# Shaping a minibinder for a DUF721 protein

Our target is a DUF721 domain-containing protein from Hydrocarboniphaga.

Target sequence: MHDDAVSLIGTLRQQPHPLRDLIERAERISALDNALRQWTQEPWFQSIRLANIRGDTVVLFASNAAALVPLRYRQQELLSFLRDSLKLSCTRLETKVRLSVNRRFTRV

Starting binder: SEEEKERAIIEALEEIDDPQEILTYALEVIKSPEVKLTKRIKEAILKSVKRVFKKNGIAYAILRKLLLFLYKEQEEANQ

A model of the two together, with the target as the first chain:
Amino acid sequence: MHDDAVSLIGTLRQQPHPLRDLIERAERISALDNALRQWTQEPWFQSIRLANIRGDTVVLFASNAAALVPLRYRQQELLSFLRDSLKLSCTRLETKVRLSVNRRFTRV
Amino acid sequence: SEEEKERAIIEALEEIDDPQEILTYALEVIKSPEVKLTKRIKEAILKSVKRVFKKNGIAYAILRKLLLFLYKEQEEANQ
Repeated sequence: MHDDAVSLIGTLRQQPHPLRDLIERAERISALDNALRQWTQEPWFQSIRLANIRGDTVVLFASNAAALVPLRYRQQELLSFLRDSLKLSCTRLETKVRLSVNRRFTRV
Repeated sequence: SEEEKERAIIEALEEIDDPQEILTYALEVIKSPEVKLTKRIKEAILKSVKRVFKKNGIAYAILRKLLLFLYKEQEEANQ
């Protein structure tokens, strides 16, 4: 069966290493962000998404600045969860405010 | 307002210099049902991704095709 999505994905997998690596990393980041949802069910955390892992730094996007306050107070707890539960080699969080929230991640 | 959300998204795209972060954010914006994918946002995504990829020596042409395909797919899903 042929469709545009299958053909395009095949083309992307044939790309030079850097682009293919970025696409594969985006898939891995999405999976880690899904696992990150287990850390806390507090509403403010629904606006926090895993954006990147750069060396020892985990980069998070926050949909609004209000979420940065509880995140700052619990930063060491989150770093421990990332290391112990998600097995990341991280010692630092970097948070940037970036508007864009899927409604499913905002509920409840 | 919708104009304020659009401007904030465009400004965020212009500030990102990391290839992984720009890709993550662009895909988030395209897929988000609460974001109206306006012509200005679509052009800002293409411009910003191109800028970051070129700055980092990463081929852009195929990703551009993927982004255009995703625009069509999301417009059909959201209509």

Every structure and binding effect here is a computed estimate that only experiments could confirm.

## Helix 2 and the binder's loops

We begin with E28M and P33H. Binder E28, in helix 2, lies against target R49 and S100 and forms a salt bridge with R49; loop residue P33 has no lasting contact. The pair is predicted to improve on the starting design, so it becomes our template, the best design so far. M28 rests on target R49 and V101, while H33 finds no partner. Nonpolar packing may be worth more here than an exposed salt bridge, though the replacements are not tested separately.

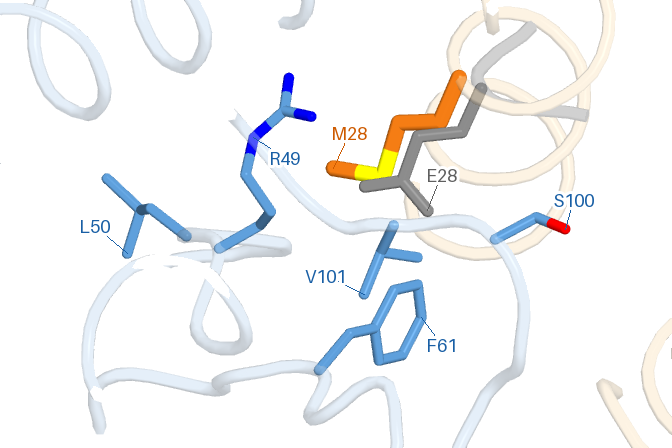
E28M near target R49, S100 and V101, with the old side chain gray, the new one orange and target residues blue. Only one of the repeated predictions is pictured each time, with dashes for its possible hydrogen bonds; the description keeps to bonds found in a majority of the models.

Next come E15Q and Q20D. Binder E15, in helix 1, pairs with target R98. Q20, in helix 2, lies against target L22, R25, I29 and N52 and hydrogen-bonds to the L22 backbone. This binder underperforms the template in the prediction. Q15 only grazes R98, and D20 gains a salt bridge to R25 but loses the backbone bond, I29 and N52. Aspartate is probably too short to span this site.

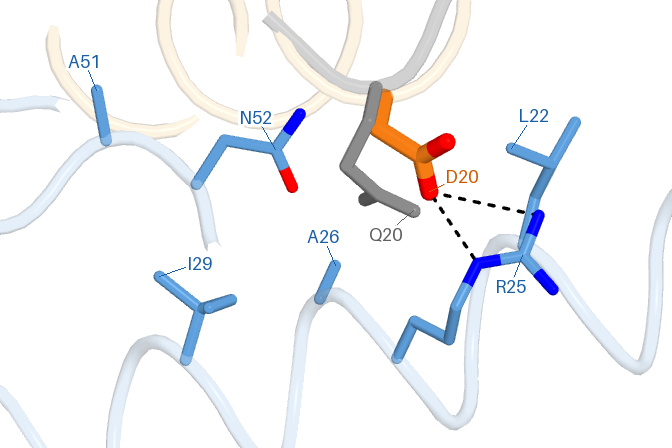
Q20D among target L22, R25, I29 and N52.

Trial 3 combines E21K and F53P. Binder E21 forms salt bridges with target R54 and K96 and touches F61; F53, in helix 3, leans on target L22. The predicted effect on affinity is strongly detrimental, and no reliable bound structure emerges. Lysine would face positive charges and proline could break the helix, so either might be responsible.

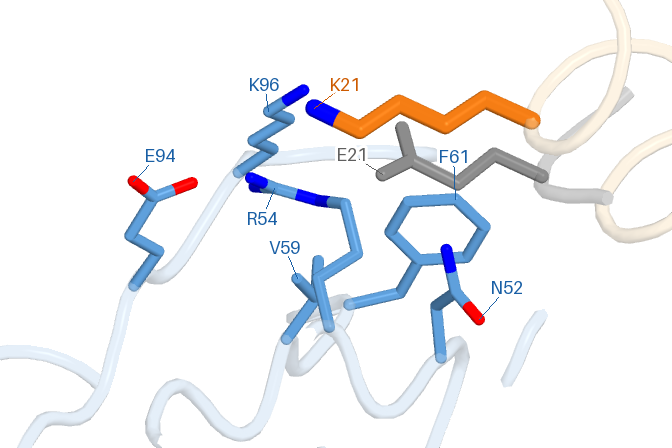
E21K near target R54, F61 and K96, with the variant laid onto the earlier pose.

Now take M28E and I58E. Binder M28 touches target R49 and V101, and loop residue I58 touches target L22. Together they leave the modelled hold far looser, again without a trustworthy pose. The starting design accommodates E28, so the charge placed beside L22 may well contribute.

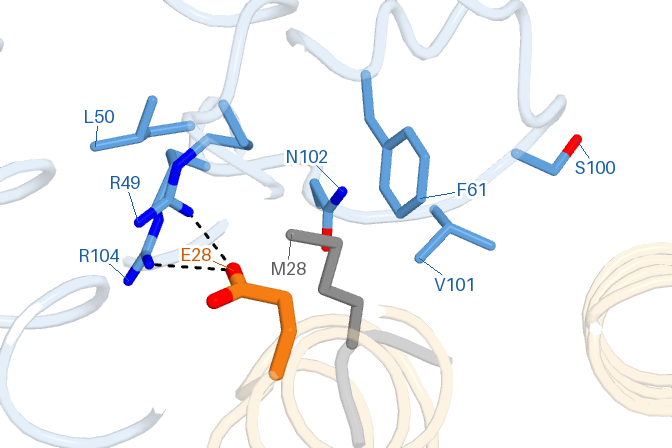
M28E near target R49, S100 and V101.

Trial 5 makes the loop replacements D18L and E34F. Binder D18 hydrogen-bonds to target N52, while E34 merely brushes target N102 and R104. Following these changes, predicted binding is sharply reduced, and the binder cannot be placed with confidence. Leucine cannot make that hydrogen bond, and both new side chains may put greasy surface in exposed spots.

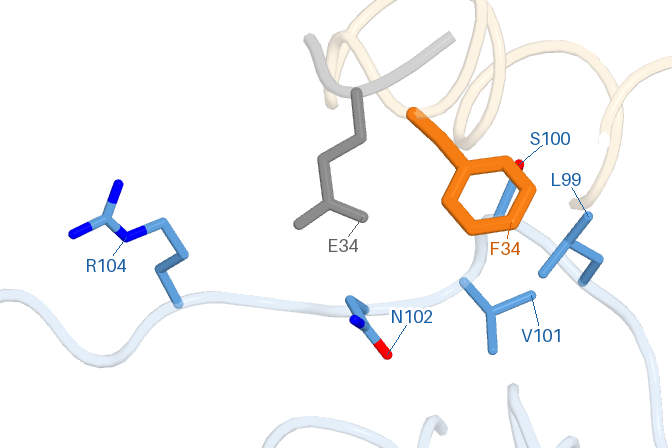
E34F near target N102 and R104, with the variant laid onto the earlier pose.

## Helices 2 and 4

With E21Y and L63R, we change the binder's partner for target R54 and K96, and a helix 4 leucine that grazes target L19. The prediction is a regression from the template. The pose shifts: Y21 settles on target A51, F61 and V101, R63 has no stable contact, and binder Q20 loses its backbone bond. The ring's packing apparently does not repay the lost salt bridges, though R63 may share the cost.

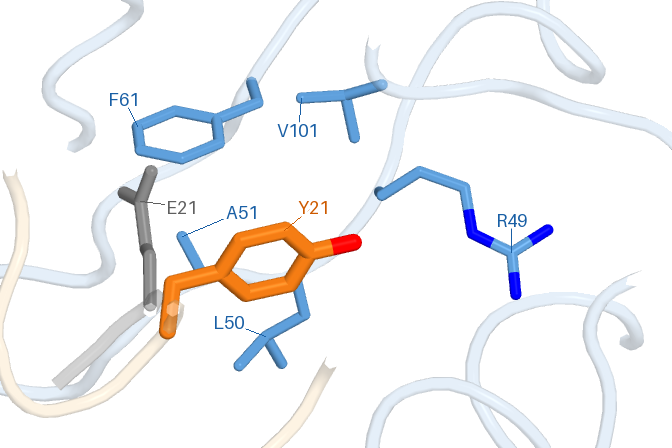
E21Y near target A51, F61 and V101, with the old binder laid onto the new pose.

Trial 7 stays within helix 2: Q20N, E21L and L27I. Binder Q20 bonds to the target L22 backbone, E21 pairs with target R54 and K96, and L27 skims target A26. This binder is predicted to fall far below the template, and no dependable pose appears. Shortening position 20 and removing the charge at 21 plausibly weaken neighbouring anchors at once.

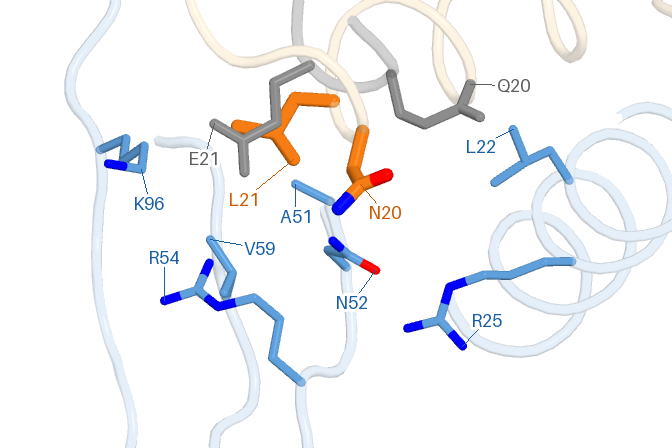
Q20N and E21L near target L22, R25, N52, R54 and K96.

Then come D18N, L23F and I62D. Binder D18 bonds to target N52, L23 lies on target L22 and I23, and I62, in helix 4, has no regular partner. The computed effect on affinity is beneficial, and all three enter the template. F23 reaches target A26 as well as L22 and I23. N18 only brushes target N52 and R54, and D62 brushes target Q15 and L19. Fuller coverage of the nonpolar helix face is a likely reason, but we cannot separate the contributions.

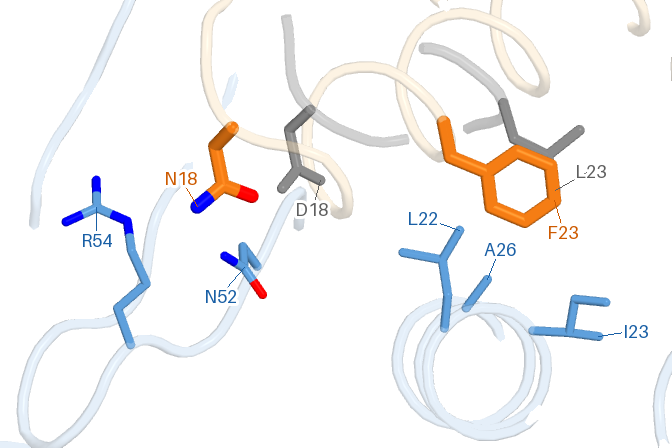
L23F and D18N near target L22, I23, A26, N52 and R54.

## Helix 2 and its partners in helices 1 and 3

Trial 9 tries E15W and L27F, replacing the binder's salt bridge to target R98 and its light touch on target A26. These leave the predicted hold much looser. W15 hardly meets R98, while F27 presses on target A26, E27 and S30. The pose shifts, taking binder I16 off R98 and M28 off R49. The added bulk may push the binder out of place just as it loses a charge pair.

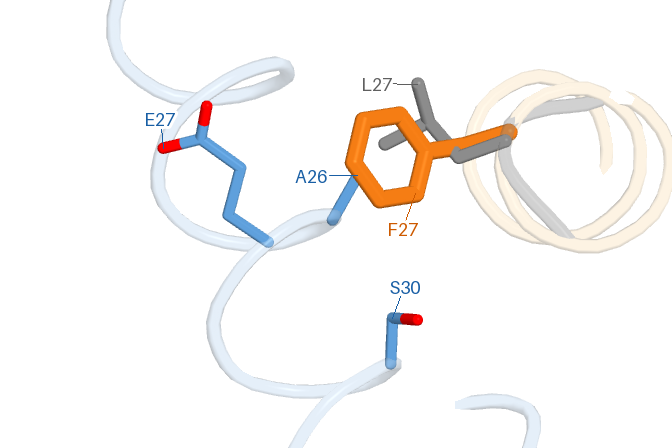
L27F beside target A26, E27 and S30, with the old binder laid onto the new pose.

Now consider I9V, Y25F and F53Y. Binder I9 grazes target L99, and F53 rests on target L22. Y25 lies against target F61, R98 and S100 and hydrogen-bonds to the L99 backbone. After these replacements, modelled binding drops steeply and no convincing pose remains. Phenylalanine lacks the hydroxyl presumably making that bond, while Y53 brings one to a nonpolar contact. Either could matter, as could the smaller V9.

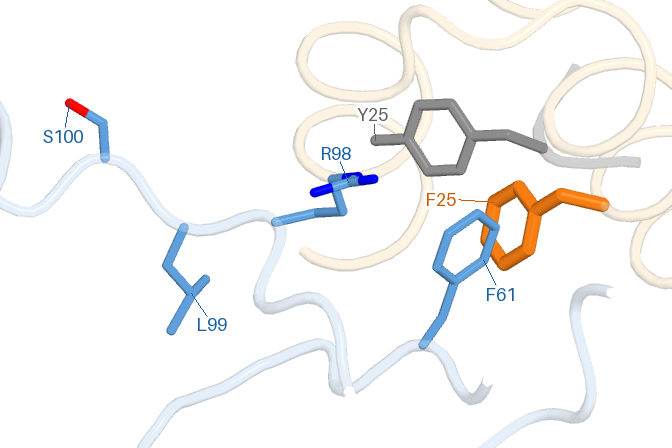
Y25F among target F61, R98, L99 and S100.

Trial 11 pairs T24V with H33P. Binder T24 sits on target A51, and H33 has no persistent contact. We get a predicted improvement, and this becomes the template. V24 touches both target A26 and A51, binder E21 gains target V59, and the restored P33 stays clear. Swapping a hydroxyl for a methyl plausibly suits a site between alanines, although proline may also help by stiffening the loop.

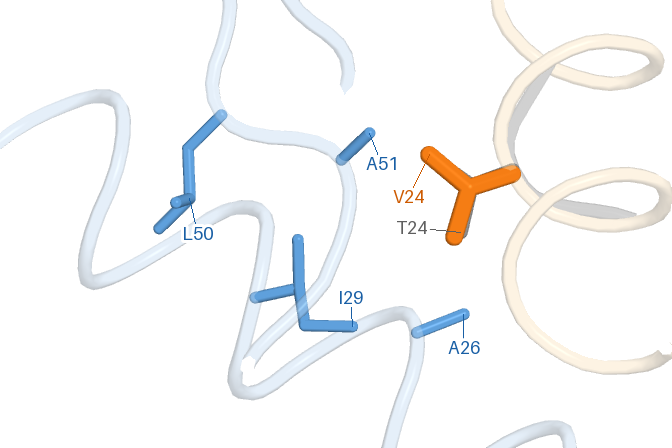
T24V near target A26, I29 and A51.

Next are F23M, L27V and M28Q. Binder F23 covers target L22, I23 and A26, L27 skims A26, and M28 lies along target R49. The resulting binder badly underperforms the template in the model. M23 keeps only I23, V27 makes glancing contacts, and Q28 stays on R49 while bonding to the target L50 backbone. The pose shifts, breaking binder E15's salt bridge and Q20's backbone bond. New polar contacts seem not to offset these losses.

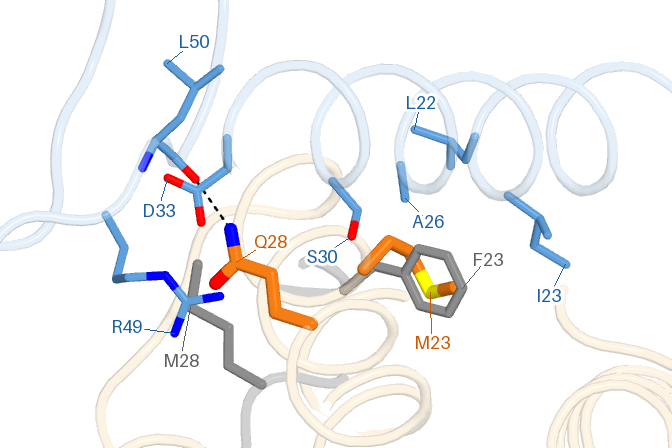
M28Q and F23M near target L22, I23, A26, R49 and L50.

## The flanks of helix 2 and its central face

Trial 13 brings I16L, K31R and P33V. Binder loop residue I16 touches target F61 and R98; K31 and P33 have no settled partners. The expected effect on affinity is detrimental. Yet L16 keeps the same partners, R31 and V33 form backbone-to-backbone bonds with target R107 and F105 respectively, and V33 also lies against both. These contacts do not explain the decline.

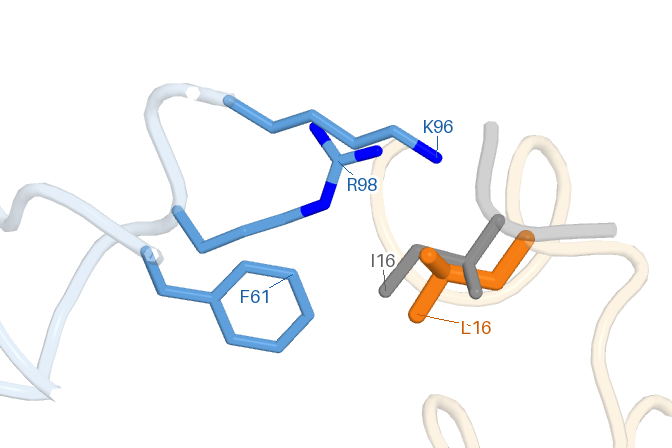
I16L beside target F61 and R98.

We turn to A8F, Q20M and F23Y. Binder A8, in helix 1, touches target L99, Q20 bonds to the target L22 backbone, and F23 covers target L22, I23 and A26. The changes leave the computed hold far looser. F8 and Y23 keep those partners, but M20 gives up the hydrogen bond, the pose shifts, and binder I16 leaves target F61. Losing that polar anchor may be costly, as may crowding from the larger side chains.

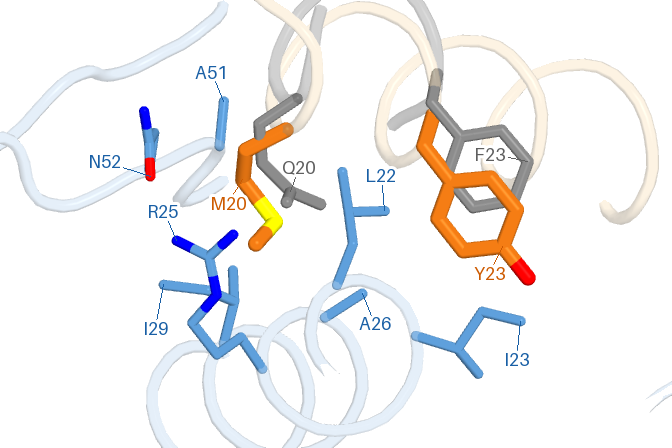
Q20M and F23Y near target L22, I23, R25, A26 and N52.

Trial 15 joins A8G and M28E, at the binder's contacts with target L99 and R49. Following them, predicted binding is greatly reduced. E28 regains its salt bridge to R49, but G8 scarcely reaches L99, and binder K5 loses L99 too. Glycine may loosen helix 1, and the salt bridge does not rescue the pair.

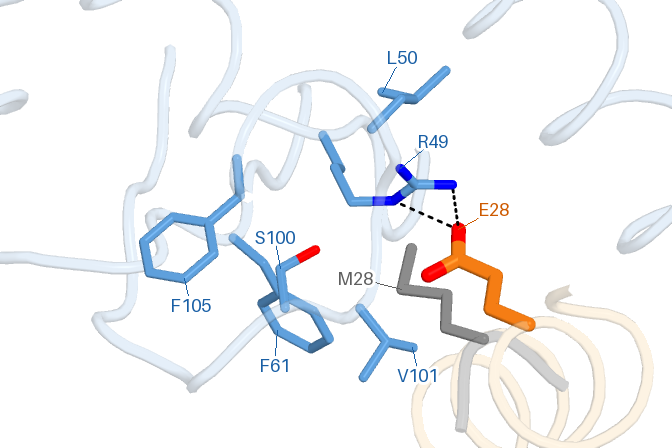
M28E near target R49, F61 and V101.

Now take F23L, M28E and D62A. Binder F23 covers target L22, I23 and A26, M28 lies on R49, and in this template D62 hydrogen-bonds to target H17. The prediction is a large regression. L23 keeps the same partners and E28 pairs with R49, but A62 trades the H17 bond for contact with target Q15. Binder Q20 loses its backbone bond and V24 leaves A26. A poorer fit along the target helix is one possible reason.

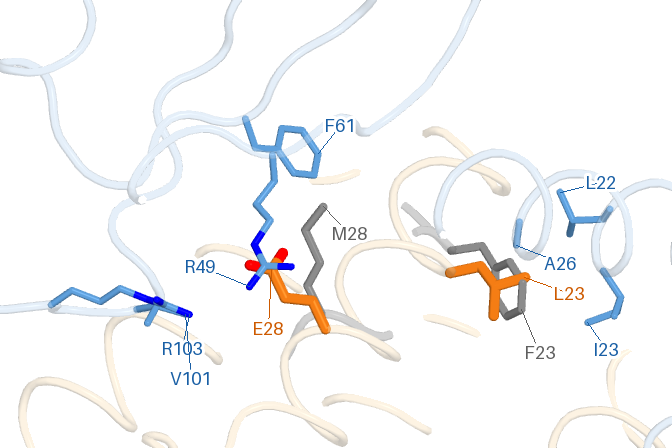
M28E and F23L near target L22, I23, A26 and R49.

## The whole interface

The best design is the template from trial 11, carrying D18N, L23F, T24V, E28M and I62D. It is predicted to bind far better than the starting design, with a confidently modelled interface.

Final binder: SEEEKERAIIEALEEIDNPQEIFVYALMVIKSPEVKLTKRIKEAILKSVKRVFKKNGIAYADLRKLLLFLYKEQEEANQ

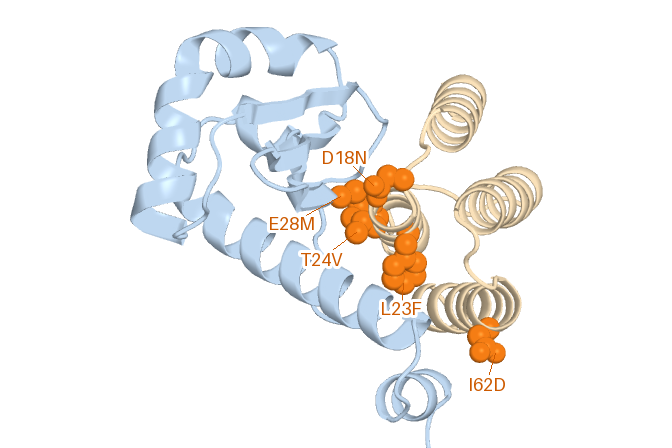
The whole final complex, with the target pale blue, the binder pale orange and side chains that differ from the start as orange spheres.

So what does this target want? Every trial changes several residues, so we read these as tendencies. The predictions favor an interface centred on binder helix 2, with specific polar anchors: glutamine at 20 reaching the target L22 backbone, glutamate at 21 facing target R54, and tyrosine at 25 bonding to the target L99 backbone. Glutamate at 15 adds a salt bridge to target R98.

Around these, they favor well-fitted nonpolar side chains: phenylalanine at 23 on target L22, I23 and A26, valine at 24 between target A26 and A51, and methionine at 28 along target R49. At the edges, the best model keeps binder A8 on target L99, I16 on target F61 and R98, F53 on target L22, and D62 bonded to target H17.

The predictions argue against shortening position 20 or making it nonpolar, removing the acids at 15 and 21, replacing L27, and putting glutamate or glutamine at 28. Above all, they discourage trading an established anchor for extra bulk or a new contact elsewhere.